# Reshaping a nanobody against a peptidase A2 domain

A tryptophan, flanked by a tyrosine and a proline on one strand, is the landmark of this site on a peptidase A2 domain-containing protein from the Terrabacteria group. The binder is a 121-residue nanobody. All structures and binding outcomes here are computed, not measured.

Target sequence: MGTFYWPLEVSSPDGSRWETVSALVDTGASHTVLPASMLRRLGVVPFRTVLYRIGDGRRVEREIGETKTRVNGLQATSIVVFGDEDIPPLLGAHTLQGILLVVDPVEERLVPTDALLL

Starting nanobody: QVQLQESGGGLVQPGGSLRLSCAASGRTSSKDLMSWFRQAPGKEREFVAVATGSGGKTFYADSVQGRFTVSRDDAKNTVYLQMNSLKPEDTAVYYCAILKAPYYSPSDQYWGQGTQVTVSA

Predicted complex (target, then binder):
Amino acid sequence: MGTFYWPLEVSSPDGSRWETVSALVDTGASHTVLPASMLRRLGVVPFRTVLYRIGDGRRVEREIGETKTRVNGLQATSIVVFGDEDIPPLLGAHTLQGILLVVDPVEERLVPTDALLL
Amino acid sequence: QVQLQESGGGLVQPGGSLRLSCAASGRTSSKDLMSWFRQAPGKEREFVAVATGSGGKTFYADSVQGRFTVSRDDAKNTVYLQMNSLKPEDTAVYYCAILKAPYYSPSDQYWGQGTQVTVSA
């Protein structure tokens, strides 16, 4: 599903510094994935290791942290995966749900959606 | 390395229009995101508009939707922001940014120095 790039802002945990990256929108990723070097430079500290299924069916362990993210000017705290340096940053499902955006696959853009309490 | 220079700012009355330009020197790609941000005094920098690399698709912050139009001319390495129906709350320094894709590098995020837009009666 990840076929277009979108601006993603990522903060230091205290919100004092922000970096903006071009991220591949990928609703098949449970969590946003960022280069580990970027997260460490921002001062994000891992708090857990999670086992992920990747695209070839293998399972890999990755550290996760949390920090503020902003998309389209809308902010939410997101789980962020300390990812490999040689893959594009991924904007994942958890971040999109937290900020209440959905993918418009026809126009390849992120658009607002209703907040649900079902 | 890419350098960005904004131009076209100025003083305009409410309801007026301005067109901002941002010229890039250096290599750019059709996959790069070309974006506009703005910062009003005492406020954080906020997103305004983006021209994505995919077929020239555009997206806008709610506050400017329907009034601003972003466009890009890849042959000239230039991104534009047409601002119509300007309001006093649009007063800010406007920055253009080029966000390189697909891979992240700190040195591949480029920002201009900004151009002042003032909307005042």
């Amino acid at each position: 599903m990840g076929t277009f790039y979108w601006p993603l802002e990522v903060s230091s945990p205290d919100g004092s510094r922000w970096e903006t990256v071009s991220a591949l929108v990928d609703t098949g990723a449970s969590h946003t994935v960022l280069p580990a070097s970027m997260l460490r430079r921002l001062g994000v500290v891992p708090f857990r290791t999670v086992l992920y299924r990747i695209g070839d069916g293998r399972r890999v362990e990755r550290e996760i942290g949390e920090t503020k993210t902003r998309v389209n000017g809308l902010q939410a705290t997101s789980i962020v995966v300390f990812g490999d340096e040689d893959i594009p940053p991924l904007l994942g499902a958890h971040t999109l749900q937290g900020i209440l955006l959905v993918v418009d696959p026809v126009e390849e853009r992120l658009v607002p959606t209703d907040a649900l309490l079902l | 390395q890419v350098q960005l220079q904004e131009s076209g700012g100025g003083l305009v009355q409410p309801g007026g229009s301005l067109r901002l330009s941002c010229a890039a020197s250096g290599r750019t790609s059709s996959k790069d995101l070309m974006s506009w941000f703005r910062q009003a005094p005492g406020k954080e920098r906020e997103f305004v508009a983006v021209a994505t690399g995919s077929g020239g698709k555009t997206f806008y912050a709610d506050s400017v939707q329907g009034r601003f139009t972003v466009s890009r001319d890849d042959a000239k390495n230039t991104v534009y922001l047409q601002m119509n129906s300007l309001k006093p709350e649009d007063t800010a320094v406007y920055y253009c940014a080029i966000l390189k894709a697909p891979y992240y590098s700190p040195s591949d995020q480029y920002w201009g120095q900004g151009t002042q837009v003032t909307v005042s009666a």

Numbering is sequential along each chain and follows no antibody scheme. At the start, the binder's CDR1 and CDR2 loops lie against the target's Tyr5, Trp6 and Pro7, while CDR3 spreads over the target's Glu19 to Ser22 strand and Asp86 to Pro89 loop. Each mutant is made from, and compared with, the best design so far, called the parent.

## P106R

Is P106R bad news for binding?

Prediction: Yes, binding is expected to weaken.

In the parent, CDR3's Pro106 rests against the target's Arg41. The mutant cannot be placed reliably on the target, so its contacts are unknown. Arginine may bring two positive charges together, and it also removes proline's restraint on the loop.

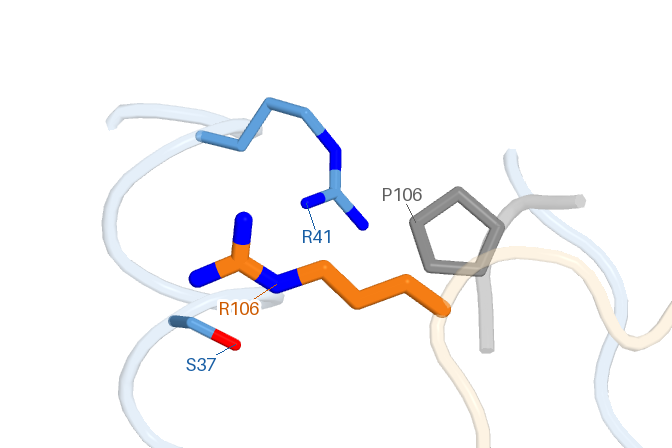
P106R laid onto the parent's pose, with the old side chain gray, the new one orange, and target residues Ser37 and Arg41 blue. The close-ups each come from a single predicted structure, whose polar contacts are dashed; the discussion ignores those that don't recur across predictions.

## D108N

Would D108N be expected to raise or lower binding relative to the parent?

Prediction: Lower it, most likely.

Asp108 in CDR3 has no consistent contact with the target, yet replacing its charge with a neutral amide leaves the binding pose uncertain. The contacts do not explain this loss.

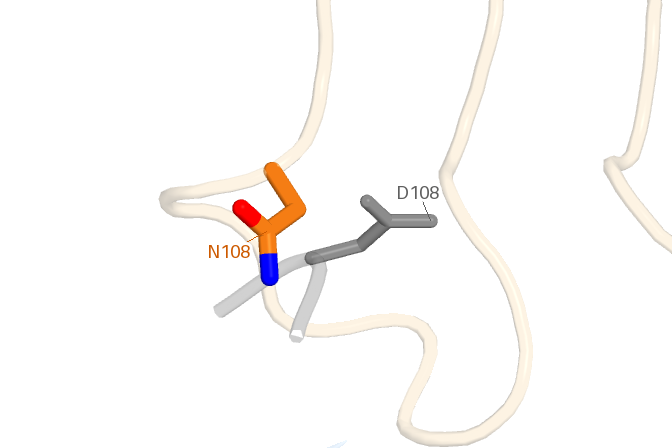
D108N, with no target residue near enough to draw.

## Y103F

Is Y103F worth making?

Prediction: Probably not; binding is predicted to fall.

CDR3's Tyr103 lies against the target's Asp86, Ile87 and Pro88. Phenylalanine keeps the ring and drops only the hydroxyl, but no dependable pose emerges. That polar tip may help the loop settle.

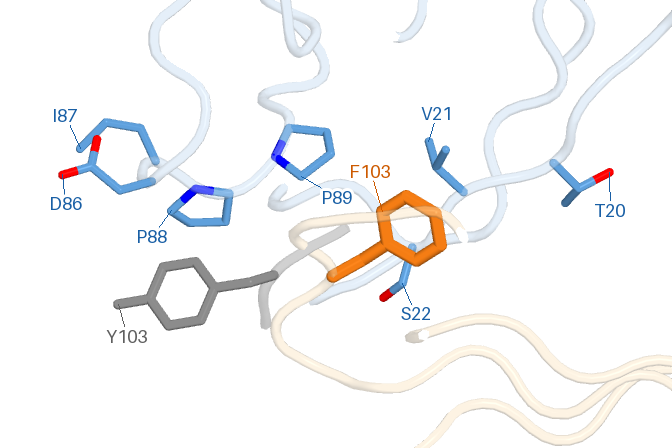
Y103F among target residues Thr20 to Ser22 and Asp86 to Pro89.

## Q109N

Would Q109N make the binder better?

Prediction: Probably, yes, and by a wide margin.

Gln109 in CDR3 touches the target's Val21. Asparagine, one methylene shorter, instead hydrogen bonds to the backbone of the target's Thr20. Nearby, the binder's Lys100 gains a backbone hydrogen bond to target Ser22, and its Tyr103 leaves target residues 86 to 88 for Val21 and Pro89. The shorter amide seems to let CDR3 fit the strand more closely. This mutant becomes the parent.

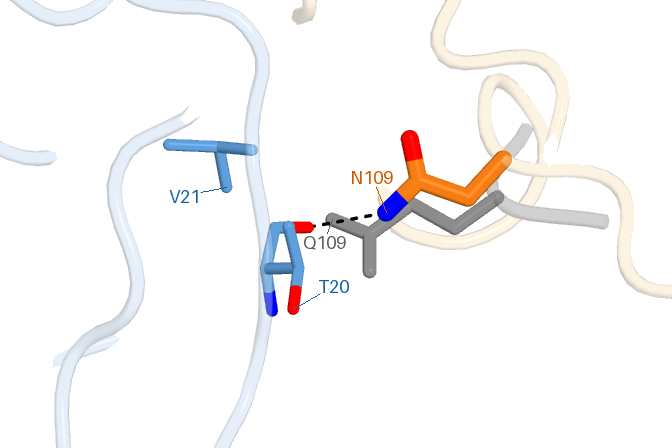
Q109N beside target residues Thr20 and Val21.

## F59T

Might the F59T mutant be expected to bind more poorly?

Prediction: No; it should bind far better.

In the parent, CDR2's Phe59 contacts the target's Trp6, Asn72 and Pro112. Threonine keeps only Trp6, while the backbone of binder Tyr103 gains a hydrogen bond to target Ser22. A smaller side chain here may allow the whole nanobody to seat better. The parent now carries Q109N+F59T.

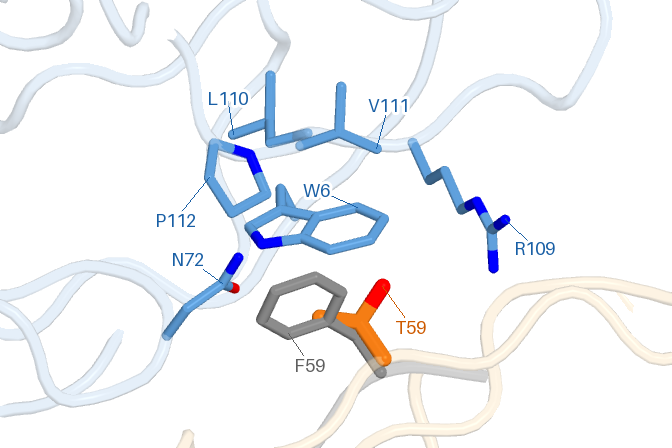
F59T with target residues including Trp6, Asn72 and Pro112.

## P102L

Following P102L, how does the binder compare with the parent?

Prediction: Its modelled binding is far worse.

Pro102 in CDR3 nestles against the target's Tyr5 and Pro88, whereas the leucine mutant finds no convincing pose. Proline stacks well on aromatic rings and fixes a bend in the backbone, and the larger, more flexible leucine probably replaces neither role.

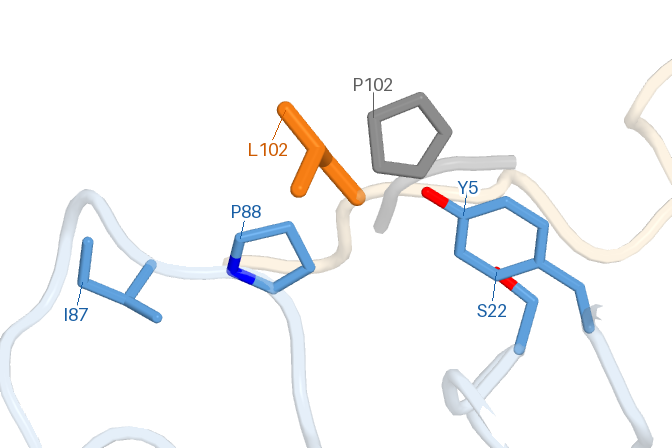
P102L laid onto the parent's pose, near target residues Tyr5, Ser22, Ile87 and Pro88.

## V50E

Does V50E spell trouble for binding?

Prediction: Yes, a large loss is expected.

CDR2's Val50 makes a nonpolar contact with the target's Pro7. With glutamate, the binder's placement becomes uncertain. A likely reason is the cost of taking a carboxylate out of water and pressing it against a hydrophobic patch.

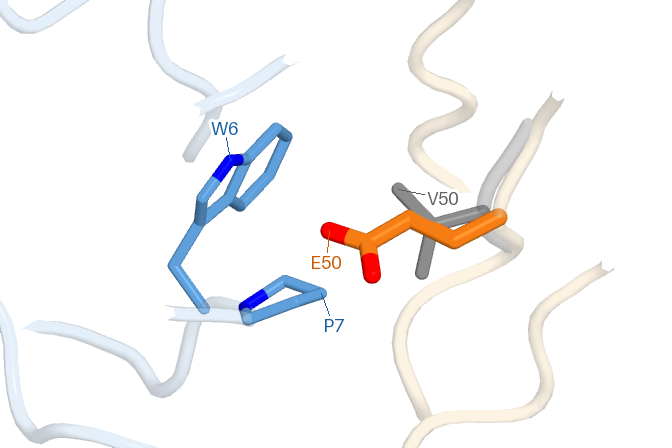
V50E laid onto the parent's pose, beside target residues Trp6 and Pro7.

## Y104W

Should Y104W raise or lower predicted binding?

Prediction: Lower it sharply, most likely.

CDR3's Tyr104, which began with hydrogen bonds to the target's Glu19 and Arg41, lies against target Asp86 and Pro88 in this parent. Tryptophan yields no trustworthy pose. Its double ring may be too bulky for the space beside that loop.

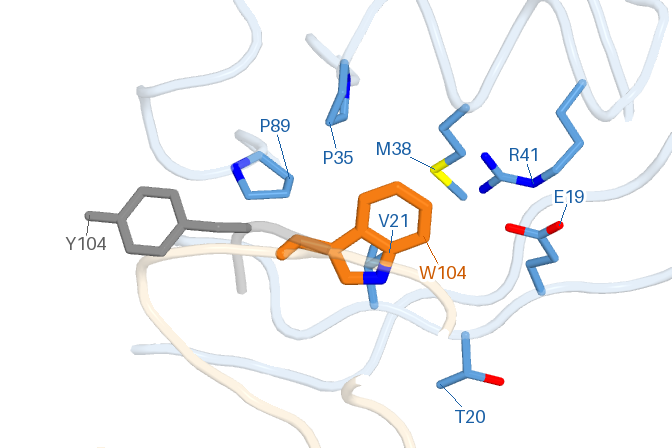
Y104W with target residues including Glu19, Val21, Pro35, Met38 and Arg41.

## Y103F on the Q109N+F59T parent

With Tyr103 in new surroundings, is Y103F worth making?

Prediction: Probably not; binding is predicted to fall steeply.

Phenylalanine preserves the ring's contacts with the target's Val21 and Pro89, but the hydrogen bond from this CDR3 residue's backbone to target Ser22 disappears. The hydroxyl does not make that bond itself, so its contribution is presumably indirect, perhaps through positioning the loop.

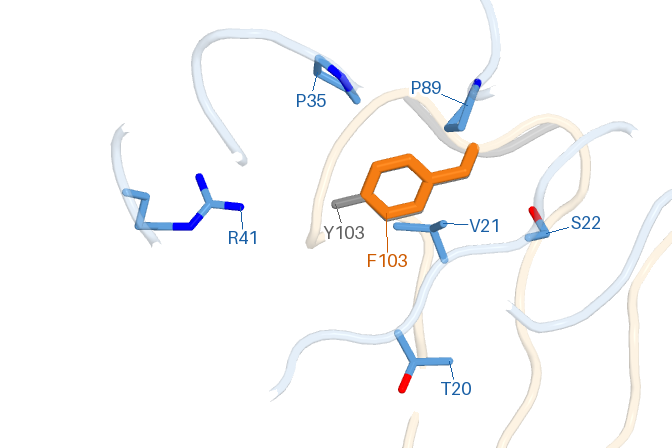
Y103F with target residues including Val21, Ser22, Arg41 and Pro89.

## Y103L

Would Y103L improve the binder?

Prediction: Probably not; it looks much worse.

Leucine holds no lasting contact with the target, giving up Val21, Pro89 and the hydrogen bond to Ser22. Since phenylalanine at least keeps the packing, this surface appears to need a flat ring, and tyrosine suits it best of the three.

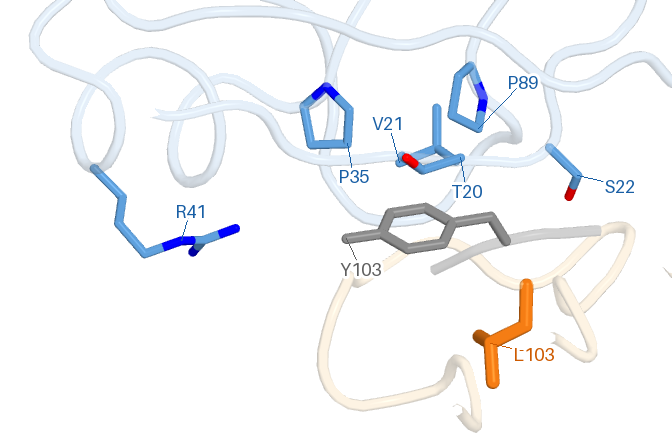
Y103L with target residues including Val21, Ser22 and Pro89.

## K57Y

Might K57Y be expected to weaken binding?

Prediction: Yes, poorer binding is expected.

Both lysine and tyrosine at this CDR2 position touch the target's Glu107, but the mutant loses the bond between binder Tyr103's backbone and target Ser22. Lysine forms a salt bridge with that glutamate in the starting design, so its charge may still suit this acidic neighborhood.

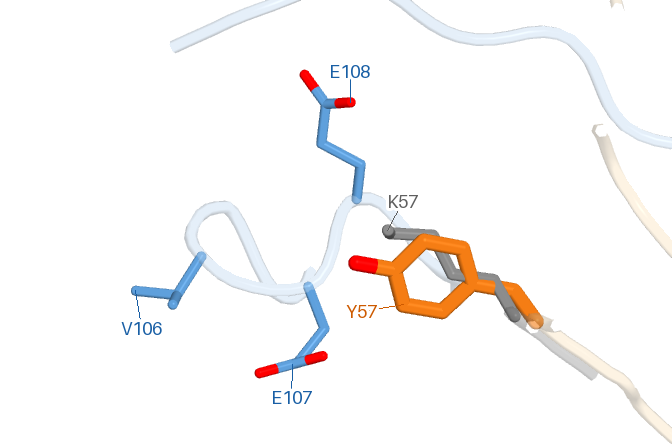
K57Y beside target residues Val106, Glu107 and Glu108.

## T59L

How does the T59L mutant compare with the parent?

Prediction: It is computed to bind much worse.

Leucine keeps this CDR2 position's contact with target Trp6 and adds Asn72, and binder Pro106 picks up target Arg41. However, the binder's Phe47 parts from target Gly73, and its Tyr103 loses the backbone bond to target Ser22. The extra bulk may nudge the rest of the interface out of place.

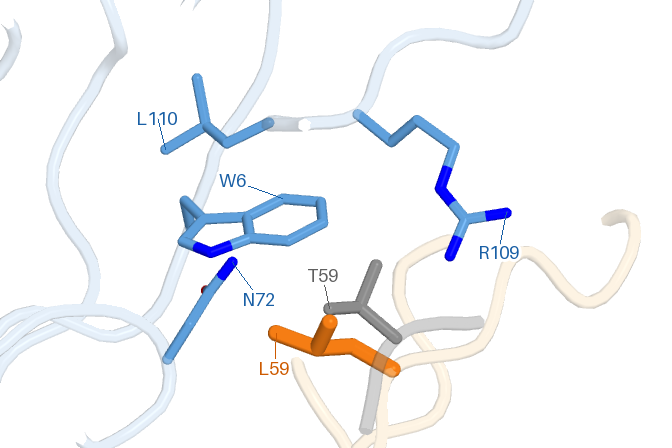
T59L with target residues Trp6, Asn72, Arg109 and Leu110.

## T52P

Is T52P bad news for binding?

Prediction: No, it is good news; stronger binding is expected.

Proline lies against the target's Trp6, as threonine does. The gains appear further along CDR2, where Lys57 forms a backbone-to-backbone hydrogen bond with target Glu107 and leans on target Arg109. Proline plausibly stiffens the loop in a shape that fits this stretch. The parent now carries Q109N+F59T+T52P.

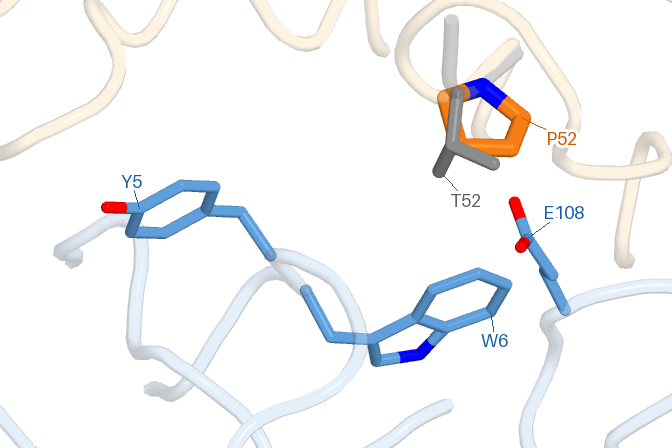
T52P beside target residues Tyr5, Trp6 and Glu108.

## P52R

Would P52R be expected to raise or lower binding?

Prediction: Lower it, most likely by a lot.

Arginine trades proline's contact with target Trp6 for Phe4, and it forms both a salt bridge to target Glu108 and a hydrogen bond to that residue's backbone. The pose shifts: binder Arg45 engages target Glu9 and Thr20, and binder Tyr103 reaches target Asp86. Meanwhile the binder's Glu44, Phe47 and Val50 lose the target's Trp18, Gly73 and Trp6, respectively. The new polar links apparently cannot repay the disturbed fit.

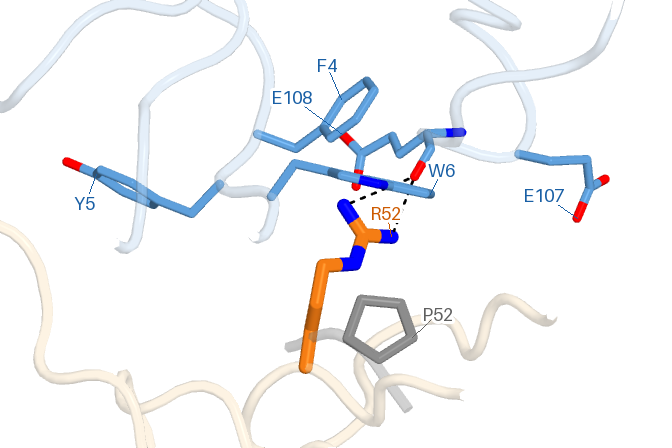
P52R with target residues Phe4, Tyr5, Trp6, Glu107 and Glu108.

## L33W

Is L33W a worthwhile swap?

Prediction: Probably not; a large drop in binding is predicted.

Leu33 in CDR1 fits among the target's Tyr5, Trp6, Pro7 and Ser22. No reliable pose is found with tryptophan. Leucine probably fills this central space already, leaving little room for an indole ring.

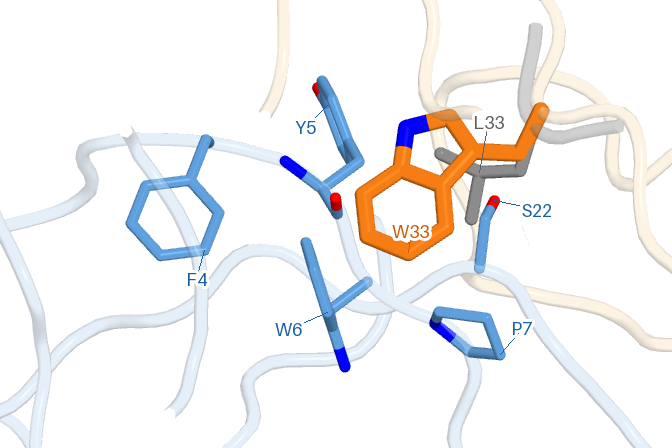
L33W laid onto the parent's pose, among target residues Phe4 to Pro7 and Ser22.

## G56L

Would G56L make a better binder?

Prediction: Probably not; it looks far worse.

CDR2's Gly56 only grazes the target's Glu107 and Glu108, and the leucine mutant has no well-defined placement. Leucine might crowd those acidic residues, or the turn may require backbone angles that glycine adopts most easily.

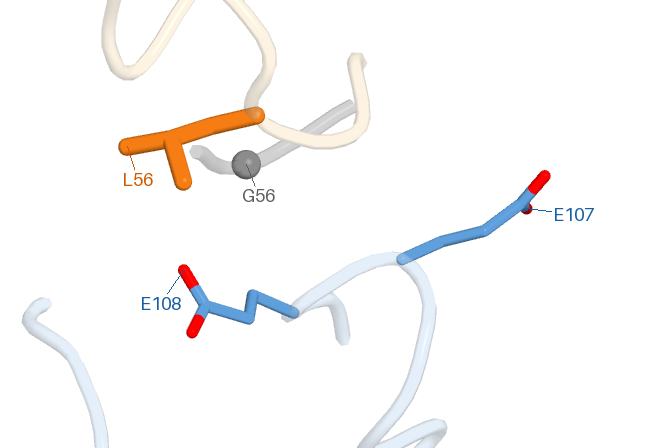
G56L laid onto the parent's pose, near target residues Glu107 and Glu108.

## T58E

Might the T58E mutant be expected to bind less well?

Prediction: No; binding should be similar.

This CDR2 residue hydrogen bonds to the target's Arg109 through its backbone, which either amino acid can supply. Glutamate gains no salt bridge to that arginine, suggesting that the side chain plays little part. The parent keeps Thr58.

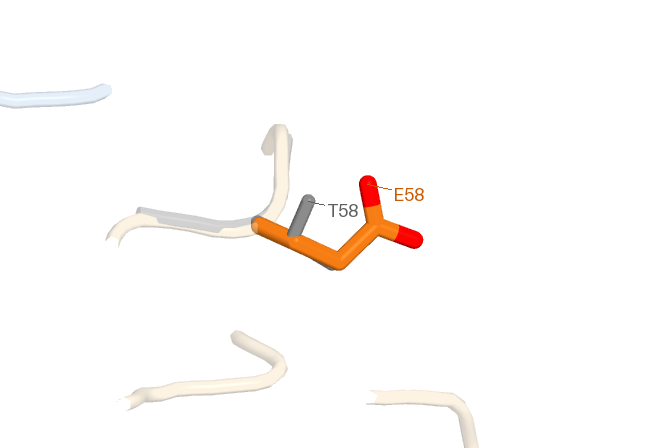
T58E, with no target residue close enough to be shown.

## T59F

Following T59F, how does binding compare with the parent's?

Prediction: It is modelled as far weaker.

Restoring phenylalanine to CDR2 keeps the contact with target Trp6 and adds Asn72, Val111 and Pro112, but framework Glu44 loses its hydrogen bond to target Trp18. As with leucine, a larger side chain touches more of the target while a contact elsewhere gives way, which supports the idea that bulk here hinders seating.

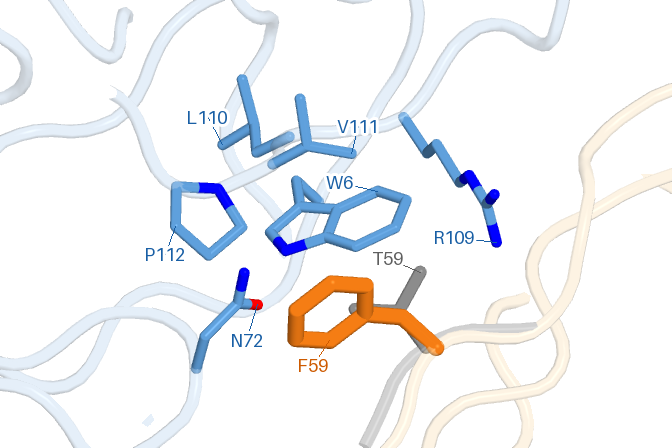
T59F with target residues including Trp6, Asn72, Val111 and Pro112.

## Y104F

Is Y104F bad for binding?

Prediction: No, it is expected to be neither good nor bad.

Phenylalanine retains this CDR3 position's contacts with the target's Asp86 and Pro88 and adds Ile87. The hydroxyl seems dispensable here, unlike that of the binder's neighboring Tyr103. The parent keeps Tyr104.

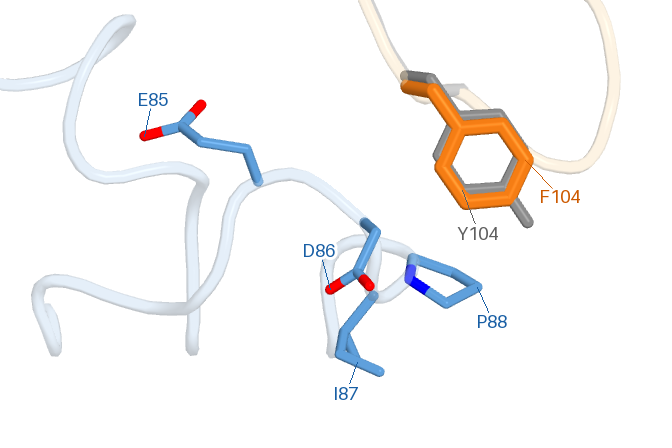
Y104F beside target residues Glu85 to Pro88.

## T52P+F59T+Q109N

The best design overall carries T52P+F59T+Q109N. It is predicted to bind far better than the starting nanobody, and its interface is modelled with confidence.

Final nanobody: QVQLQESGGGLVQPGGSLRLSCAASGRTSSKDLMSWFRQAPGKEREFVAVAPGSGGKTTYADSVQGRFTVSRDDAKNTVYLQMNSLKPEDTAVYYCAILKAPYYSPSDNYWGQGTQVTVSA

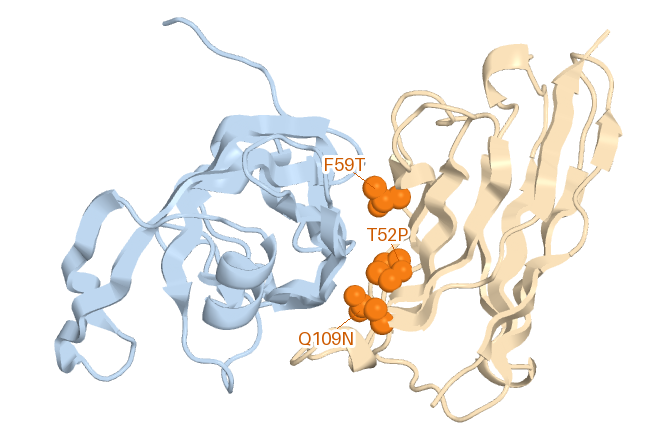
The whole final complex, with the target pale blue, the binder pale orange, and the T52P+F59T+Q109N side chains as orange spheres.

## What this target wants from a binder

Around the target's Trp6 and Pro7, the predictions favor compact, uncharged binder side chains: Leu33, Val50, Pro52 and Thr59. Further along CDR2, they favor keeping Gly56 and Lys57, with the backbones of positions 57 and 58 bonding to target Glu107 and Arg109. Either threonine or glutamate serves at 58.

In CDR3, they favor proline at 102, tyrosine at 103, a single aromatic ring at 104 and the short amide of Asn109. Together with the backbones of binder residues 100 and 103, that asparagine ties the loop to the target's Thr20 to Ser22 strand. Framework residues Phe37, Glu44 and Phe47 and CDR3's Leu99 and Ala101 also contact the target, though no swap tests them.

The predictions argue against extra bulk at binder positions 33, 56, 59 and 104, glutamate at 50, arginine at 52 or 106, and asparagine in place of Asp108. Against this target, they favor side chains that let the loops sit close enough for backbone hydrogen bonds, even when a larger residue would touch more surface.